User: What surface does the binder cover on this target, the SCP2 domain-containing protein from an Actinomycetes bacterium?

Expert: A mostly helical patch, where methionines and aromatic side chains lie among charged ones. All structures and outcomes here come from computation, not from experiment.

User: These are the sequences.

Target: MKLLSDEWLAFVSEQAAALPRSEGASLVMQHVVSGSPSGKVQCWVELRDGELVDLAVGKRADATCTITWTYEDALAALRGADLDVAFMRGRLKLDGDYRSFMYDLRPVFASPEGQALLAAVRSVTED

Starting minibinder: GGPVLTEEDKKFLEFLEEIVEDLDGEESAQKAIVKIMQEMAEELDDEEVAEVVKEFIESYKDGKVSKQDAIMALVLLFRALR

Backbone model:
């Protein structure tokens, strides 16, 4: 599956059903991705207490934070590239409520279920 | 996995925000943040990471990095030194 394709987003949504509740992990995060095979792609994810509410292509006017990066850098991140180094090198840019991103998502992605989600998505994502 | 912020990291962030809020004007805040980042970068054992941080500091001084992003980088540095 190509990263951020409709098939890919559907797979992520399906796998995210296994995520546990995480009180306070509620945000709408906008992704702006340049340099994809289809050009610029925008998608958003909504979490409510760690559970996936929705994930879709497009723009959310009420997004609480925005992540801007290239398709290549997003692929590298999915494959384990250090996000802190990427951030400091200007490979990704965070705008808006960075505290929700930095604090509230931590229990979700650190959980065994979050790690299983990332591994499953990585295994089906094409170069 | 992505970065993980502990309760200690959150307390450090609050401390930085209070220092910056107490400073008179944007230039004073910039100088304080740059000084703290430079001192923390000197304590890093990884020379490649230290060079990344030095480049970040220059970008911040040039106005290419927001104050919020610089504060976030300080939290990341604090975690790297633990």
């Amino acid at each position: 599956m190509k990263l951020l394709s409709d098939e890919w987003l559907a797979f992520v949504s399906e796998q995210a059903a296994a995520l546990p509740r995480s009180e306070g992990a509620s945000l709408v995060m906008q992704h702006v991705v340049s340099g994809s095979p289809s050009g610029k792609v925008q998608c958003w994810v909504e979490l409510r207490d760690g559970e996936l509410v929705d994930l879709a292509v497009g723009k959310r006017a009420d997004a609480t934070c925005t992540i801007t990066w290239t398709y290549e850098d997003a692929l590298a991140a999915l494959r384990g590239a250090d996000l802190d180094v990427a951030f400091m090198r200007g490979r990704l840019k965070l705008d808006g409520d960075y505290r929700s991103f930095m604090y509230d998502l931590r229990p979700v992605f650190a959980s065994p279920e979050g790690q299983a989600l990332l591994a499953a998505v990585r295994s089906v994502t094409e170069d | 996995g992505g970065p993980v912020l502990t309760e200690e990291d959150k307390k450090f962030l609050e401390f930085l925000e209070e220092i910056v809020e107490d400073l008179d004007g944007e230039e004073s805040a910039q100088k304080a943040i740059v000084k703290i980042m430079q001192e923390m970068a000197e304590e890093l054992d990884d020379e490649e990471v230290a060079e990344v941080v030095k480049e970040f500091i220059e970008s911040y001084k040039d106005g290419k990095v927001s104050k919020q992003d610089a504060i976030m980088a300080l939290v990341l540095l604090f975690r790297a030194l633990r």

Each round is compared with the reference, the best design so far. What does the binder replacement G2P do?

Expert: Predicted binding is essentially unchanged, so the starting design remains the reference. Gly2, in the binder's opening loop, has no consistent contact, and proline only grazes the target's Arg106 and Ala110, apparently too lightly to matter.

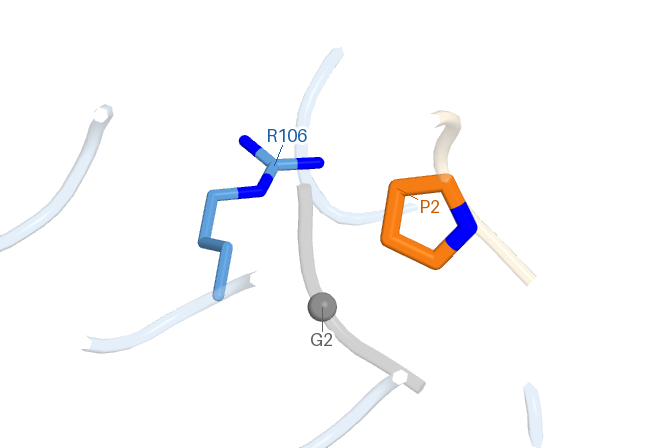
G2P near the target's Arg106, with the old binder laid onto the new pose; in close-ups the old side chain is gray, the new one orange and the target blue. Dashes in these pictures mark polar contacts in a single prediction; the discussion ignores those that don't recur across predictions.

User: What about V52L, F56T and L77M together?

Expert: Predicted binding is much weaker, and the set is dropped. In the reference, Val52 and Phe56 of binder helix 3 and Leu77 of helix 4 all meet the target's Met88, and Val52 also meets its Arg89. The variant cannot be placed reliably on the target. Reshaping this nonpolar cluster may spoil the fit, but no single replacement can be blamed.

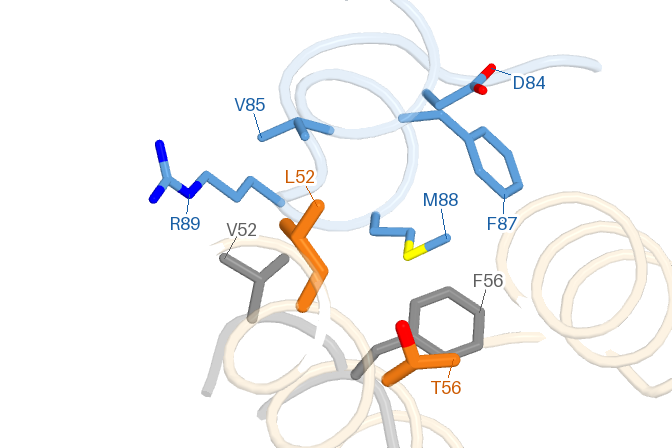
V52L and F56T by the target's Phe87, Met88 and Arg89, with the variant laid onto the earlier design's pose.

User: And F56V on its own?

Expert: It is predicted to be highly damaging, so Phe56 stays. Its ring lies against the target's Met88, while the valine variant has no dependable binding arrangement. Valine is also nonpolar, so the ring's reach or shape probably matters, either at the interface or in holding the binder's helices together.

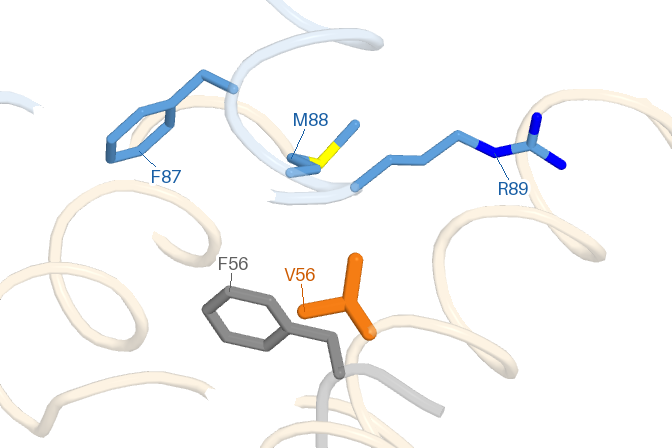
F56V beside the target's Phe87, Met88 and Arg89.

User: Next come G1H, L5V and Q68I.

Expert: This is a poorer predicted binder and is set aside. Gly1 has no regular partner, but Leu5 in the opening loop rests on the target's Met102 and Tyr103, and Gln68 in helix 4 on its Tyr98. Shortening the leucine or removing the glutamine's amide could each be costly, though the variant's position is too uncertain to tell.

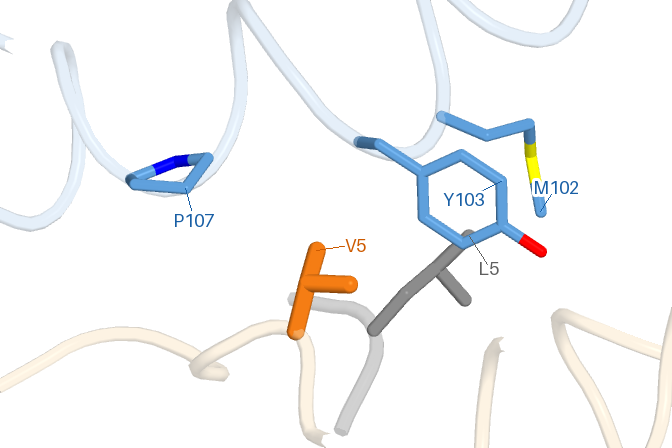
L5V near the target's Met102, Tyr103 and Pro107.

User: How does L76S fare?

Expert: The predicted effect is negative, and leucine is retained. From helix 4, Leu76 spans the target's Asp84, Met88 and Met102. No trustworthy complex emerges with serine, which is probably too small and polar to cover the methionines.

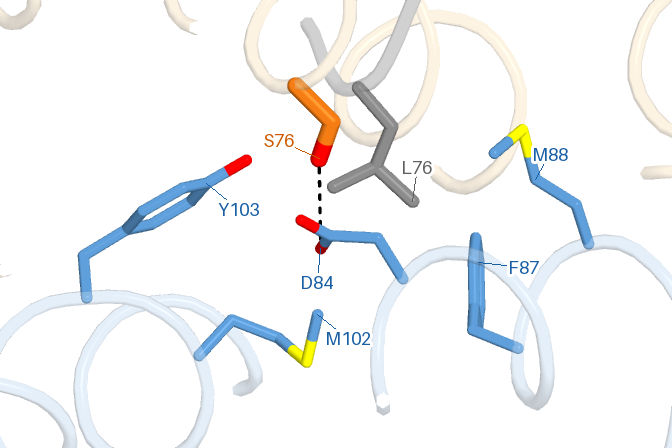
L76S among the target's Asp84, Phe87, Met88 and Met102.

User: What happens with D69F?

Expert: Predicted binding becomes far weaker, so the reference stands. Asp69, in helix 4, sits against the target's Phe87. Pairing that ring with another sounds attractive, but the variant finds no convincing placement. There may simply be too little room for phenylalanine.

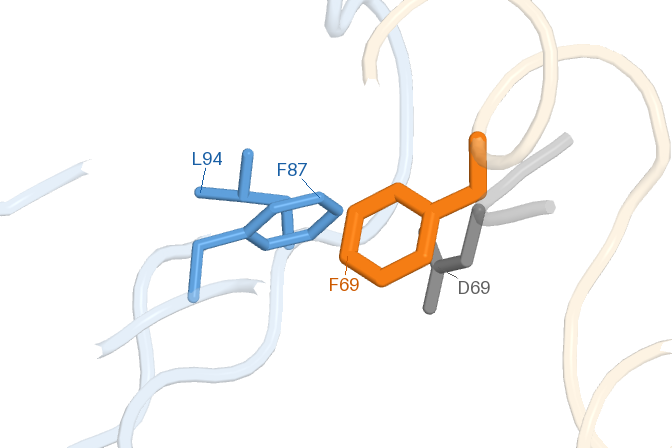
D69F next to the target's Phe87 and Leu94.

User: Suppose V4S, Q68I and I71M are combined.

Expert: That gives a much poorer predicted binder, which is discarded. Val4 in the opening loop only brushes the target's Arg106, while in helix 4 Gln68 lies against the target's Tyr98 and Ile71 skims it. The new contacts cannot be read with confidence. Q68I recurs from an earlier losing set, but has company both times, so its share is unknown.

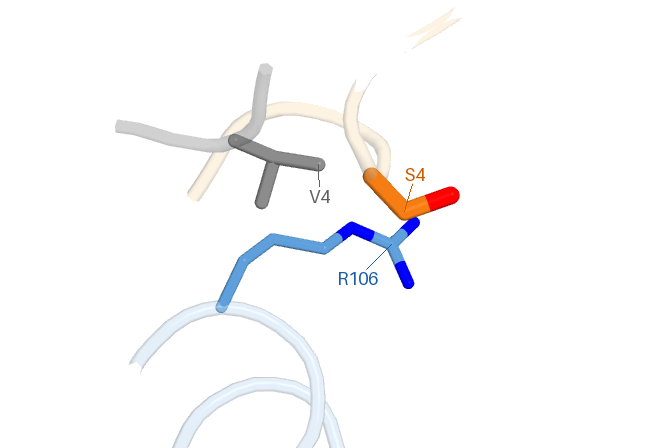
V4S near the target's Arg106, with the variant laid onto the earlier design's pose.

User: And V53I, Q68S and I71V?

Expert: The predicted effect is strongly negative, and none is kept. Val53, in helix 3, makes glancing contact with the target's Met88. The other replacements both shorten side chains facing its Tyr98, which might leave that ring less covered. With the variant's placement unresolved, this remains a guess.

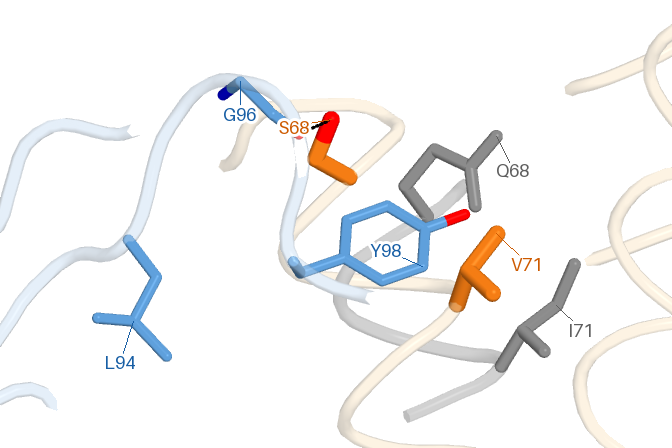
Q68S and I71V near the target's Leu94, Gly96 and Tyr98.

User: What does V52A do?

Expert: It is predicted to be advantageous and enters the reference. Alanine keeps the valine's contacts with the target's Met88 and Arg89 and adds its Val85. The binder's Glu48 now reaches Val85 too, and its Val53 settles against Met88. A smaller side chain plausibly lets helix 3 sit closer. The earlier losing set with a larger leucine here fits that idea without proving it.

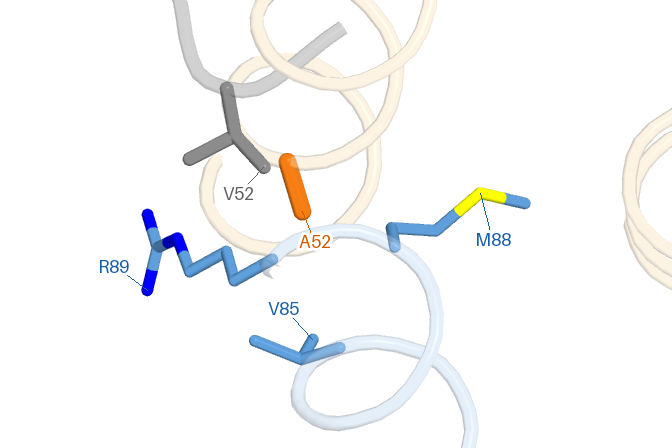
V52A facing the target's Val85, Met88 and Arg89.

User: With that in place, what about L13D?

Expert: Predicted binding is much stronger, making this the new reference. Leu13, in helix 1, offers only nonpolar contact to the target's Tyr103. Aspartate still touches that residue, but also hydrogen-bonds to it and forms a salt bridge with the target's Arg99. This edge of the site seems to reward a polar partner.

Elsewhere, the binder's Gln68 and Asp69 gain backbone hydrogen bonds to the target's Tyr98, and its Leu5 meets the target's Arg106. Some nonpolar contacts with the target's Phe87, Leu94 and Met102 are lost, apparently an affordable trade.

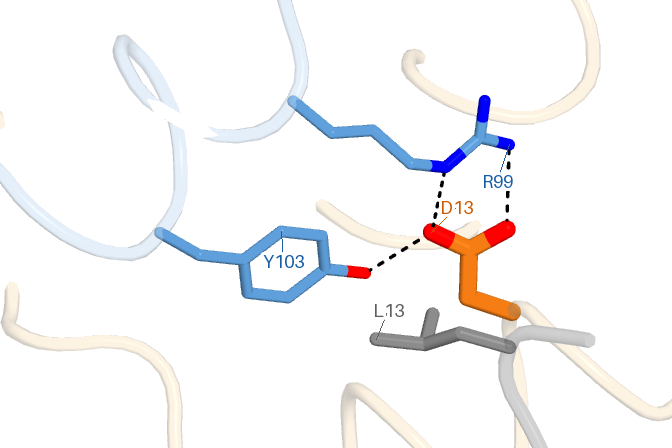
L13D beside the target's Arg99 and Tyr103.

User: How about M72F?

Expert: It is predicted to be severely damaging, so methionine remains. Both side chains reach from helix 4 to the target's Phe87, Tyr98 and Met102, but the surroundings shift. Hydrogen bonds from the binder's Gln68 and Asp69 to the target's Gly96 and Tyr98 disappear, and its Leu77 leaves the target's Met88. The binder's Arg79 gains a salt bridge with the target's Asp84, yet comes near the like charge of its Arg106. The rigid ring may be pushing helix 4 out of position.

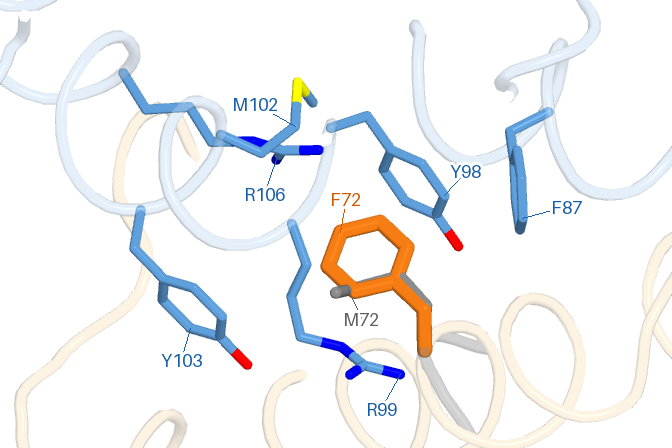
M72F among the target's Phe87, Tyr98 and Met102.

User: What is the effect of E7A?

Expert: Predicted binding is weaker, and Glu7 stays. Neither glutamate nor alanine at this helix 1 position holds a contact with the target, so direct contacts do not explain the result. Elsewhere, the binder's Asp13 and Phe56 gain contacts, while its Ala52 loses the target's Met88 and its Gln68 loses hydrogen bonds to the target's Gly96 and Tyr98.

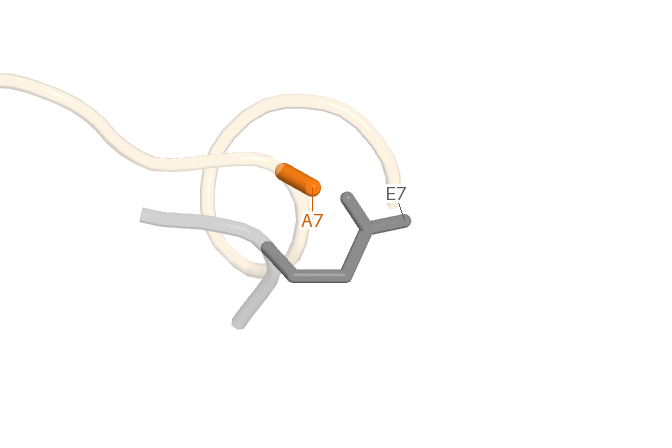
E7A, with no target residue close enough to be drawn.

User: Then V53Q, F56V and L77M together?

Expert: The variant is a far poorer predicted binder and is not taken forward. All the original side chains border the target's Met88, Val53 only lightly, and the variant has no well-defined position. Since F56V alone is predicted to be highly damaging in the starting design, it could account for this, leaving the other replacements unjudged.

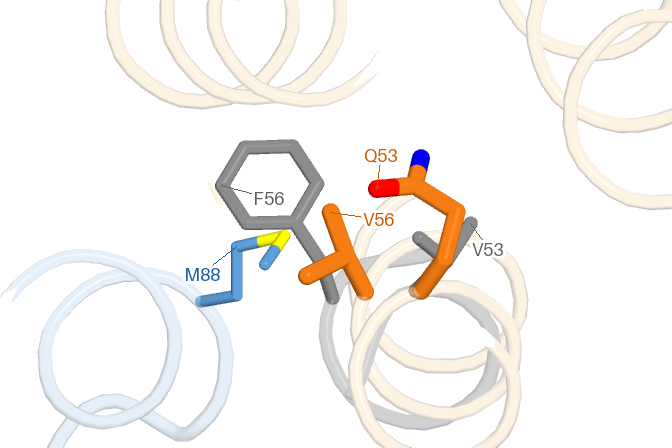
F56V and V53Q around the target's Met88.

User: What follows from E55R?

Expert: Much weaker predicted binding, so glutamate is kept. Glu55, in helix 3, lies along the target's Arg89 and forms a salt bridge with it. The arginine variant yields no reliable complex, most likely because reversing the charge turns attraction into repulsion.

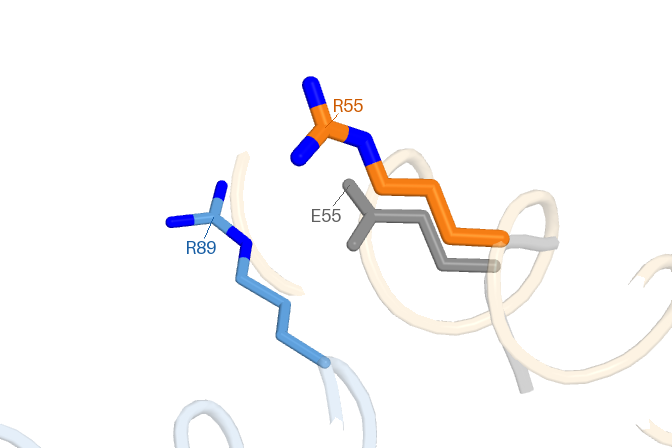
E55R next to the target's Arg89.

User: And M72I?

Expert: Its predicted effect is negative, though less so than with phenylalanine, and Met72 stays. Isoleucine still meets the target's Phe87, Tyr98 and Met102. The binder's Asp13 gains contact with that tyrosine, but its Leu5, Ala52 and Gln68 lose the target's Arg106, Met88 and Gly96, respectively. Since both a ring and a branched chain unsettle other contacts, methionine's slim, flexible shape seems to be what fits.

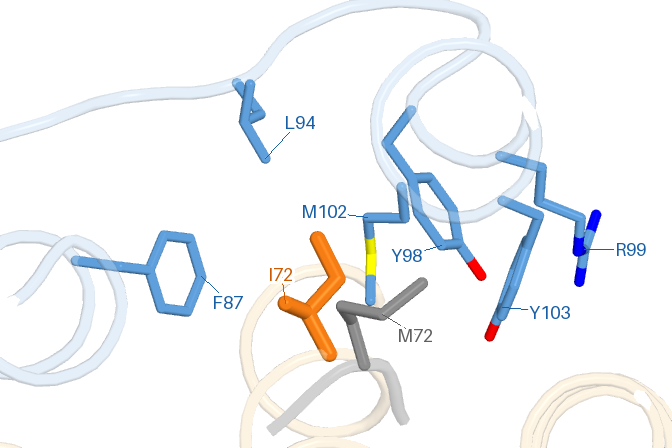
M72I among the target's Phe87, Leu94, Tyr98 and Met102.

User: How does Q68L compare?

Expert: It makes a poorer predicted binder, leaving the reference as it is. Gln68 rests on the target's Tyr98, has a backbone hydrogen bond with it, and also hydrogen-bonds to the backbone of the target's Gly96. Leucine touches the target's Tyr98 and Arg99 but makes neither bond. Glutamine's length and polar tip probably suit this spot, which also fits the earlier losing sets containing isoleucine or serine.

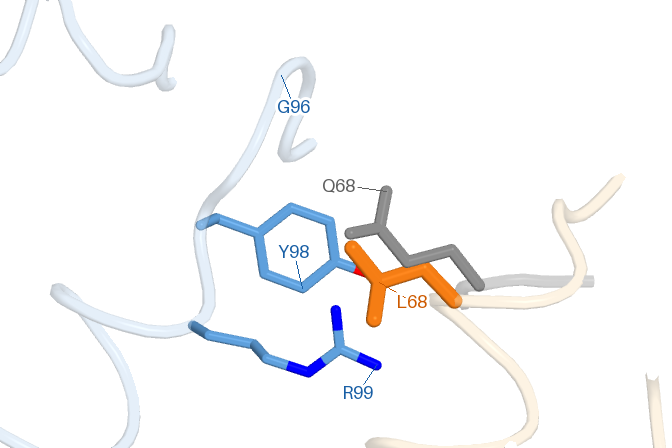
Q68L by the target's Gly96, Tyr98 and Arg99.

User: What about P3K, D13H and E14D?

Expert: Together they are predicted to be advantageous, and all join the reference. In the opening loop, Lys3 keeps the proline's backbone hydrogen bond to the target's Arg106. His13 gives up the aspartate's salt bridge, but hydrogen-bonds to the target's Tyr98 and Tyr103 and lies against both, as well as its Arg99 and Met102. Next door in helix 1, Asp14 takes over the salt bridge to Arg99, whereas Glu14 has no lasting contact.

The binder's Gly1, Glu17 and Met72 also gain contacts with the target's Asp82, Tyr98 and Leu94, respectively, while its Gln68 and Asp69 lose their hydrogen bonds to the target's Gly96 and Tyr98. A polar ring beside an acid may serve this edge better than an acid alone, but no replacement can be credited individually.

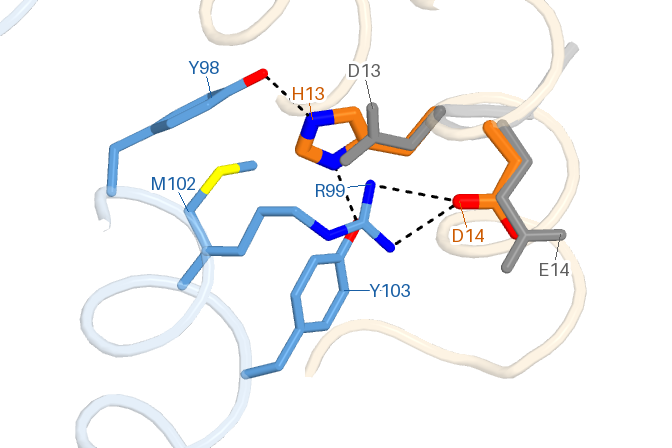
D13H and E14D against the target's Tyr98, Arg99, Met102 and Tyr103.

User: And E51K?

Expert: It is predicted to be tolerated, with no real gain, so Glu51 is retained. Glutamate and lysine alike only graze the target's Arg89 from helix 3. Unlike Glu55, this residue has no salt bridge to lose, which probably explains why its charge matters so little.

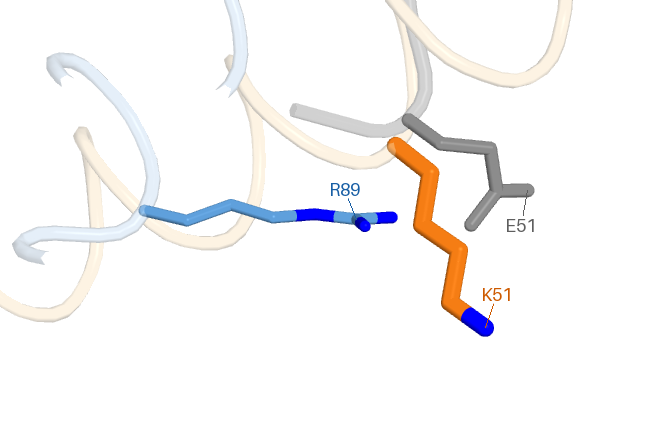
E51K near the target's Arg89.

User: Which design is best overall?

Expert: The one carrying P3K, L13H, E14D and V52A relative to the start. Its predicted binding is much stronger, and its interface is modelled with confidence.

Final minibinder: GGKVLTEEDKKFHDFLEEIVEDLDGEESAQKAIVKIMQEMAEELDDEEVAEAVKEFIESYKDGKVSKQDAIMALVLLFRALR

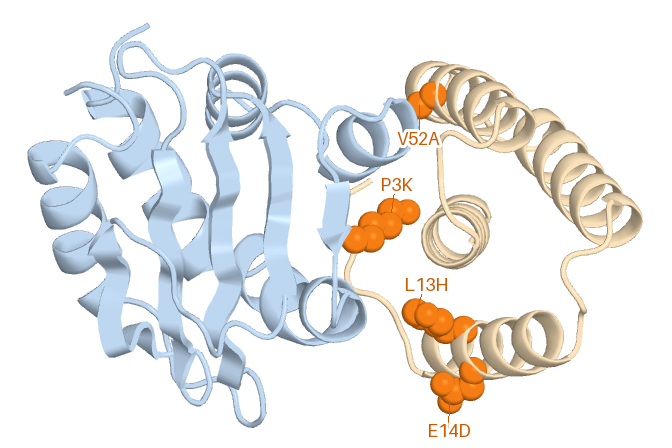
The whole final complex, with the target pale blue, the binder pale orange and the side chains that differ from the start as orange spheres.

User: So what does this target want from a binder?

Expert: The predictions favor a closely fitted nonpolar center over the target's Phe87, Met88 and Met102. On the binder, that means flexible methionine at 72, an aromatic ring at 56, leucine at 76 and a small alanine at 52.

Around it they favor polar partners. The target's Tyr98, Arg99 and Tyr103 are best served by a hydrogen-bonding residue at binder position 13 with an acid close by, as in the pairing of His13 and Asp14, and by glutamine at 68. The target's Arg89 calls for an acid at binder position 55.

The predictions argue against shrinking the binder's Phe56 or Leu76, putting a bulky ring at 69 or 72, a branched chain at 68 or 72, or a positive charge at 55. Fringe positions 2 and 51 look more forgiving, but E7A shows that even a residue without target contacts can affect predicted binding.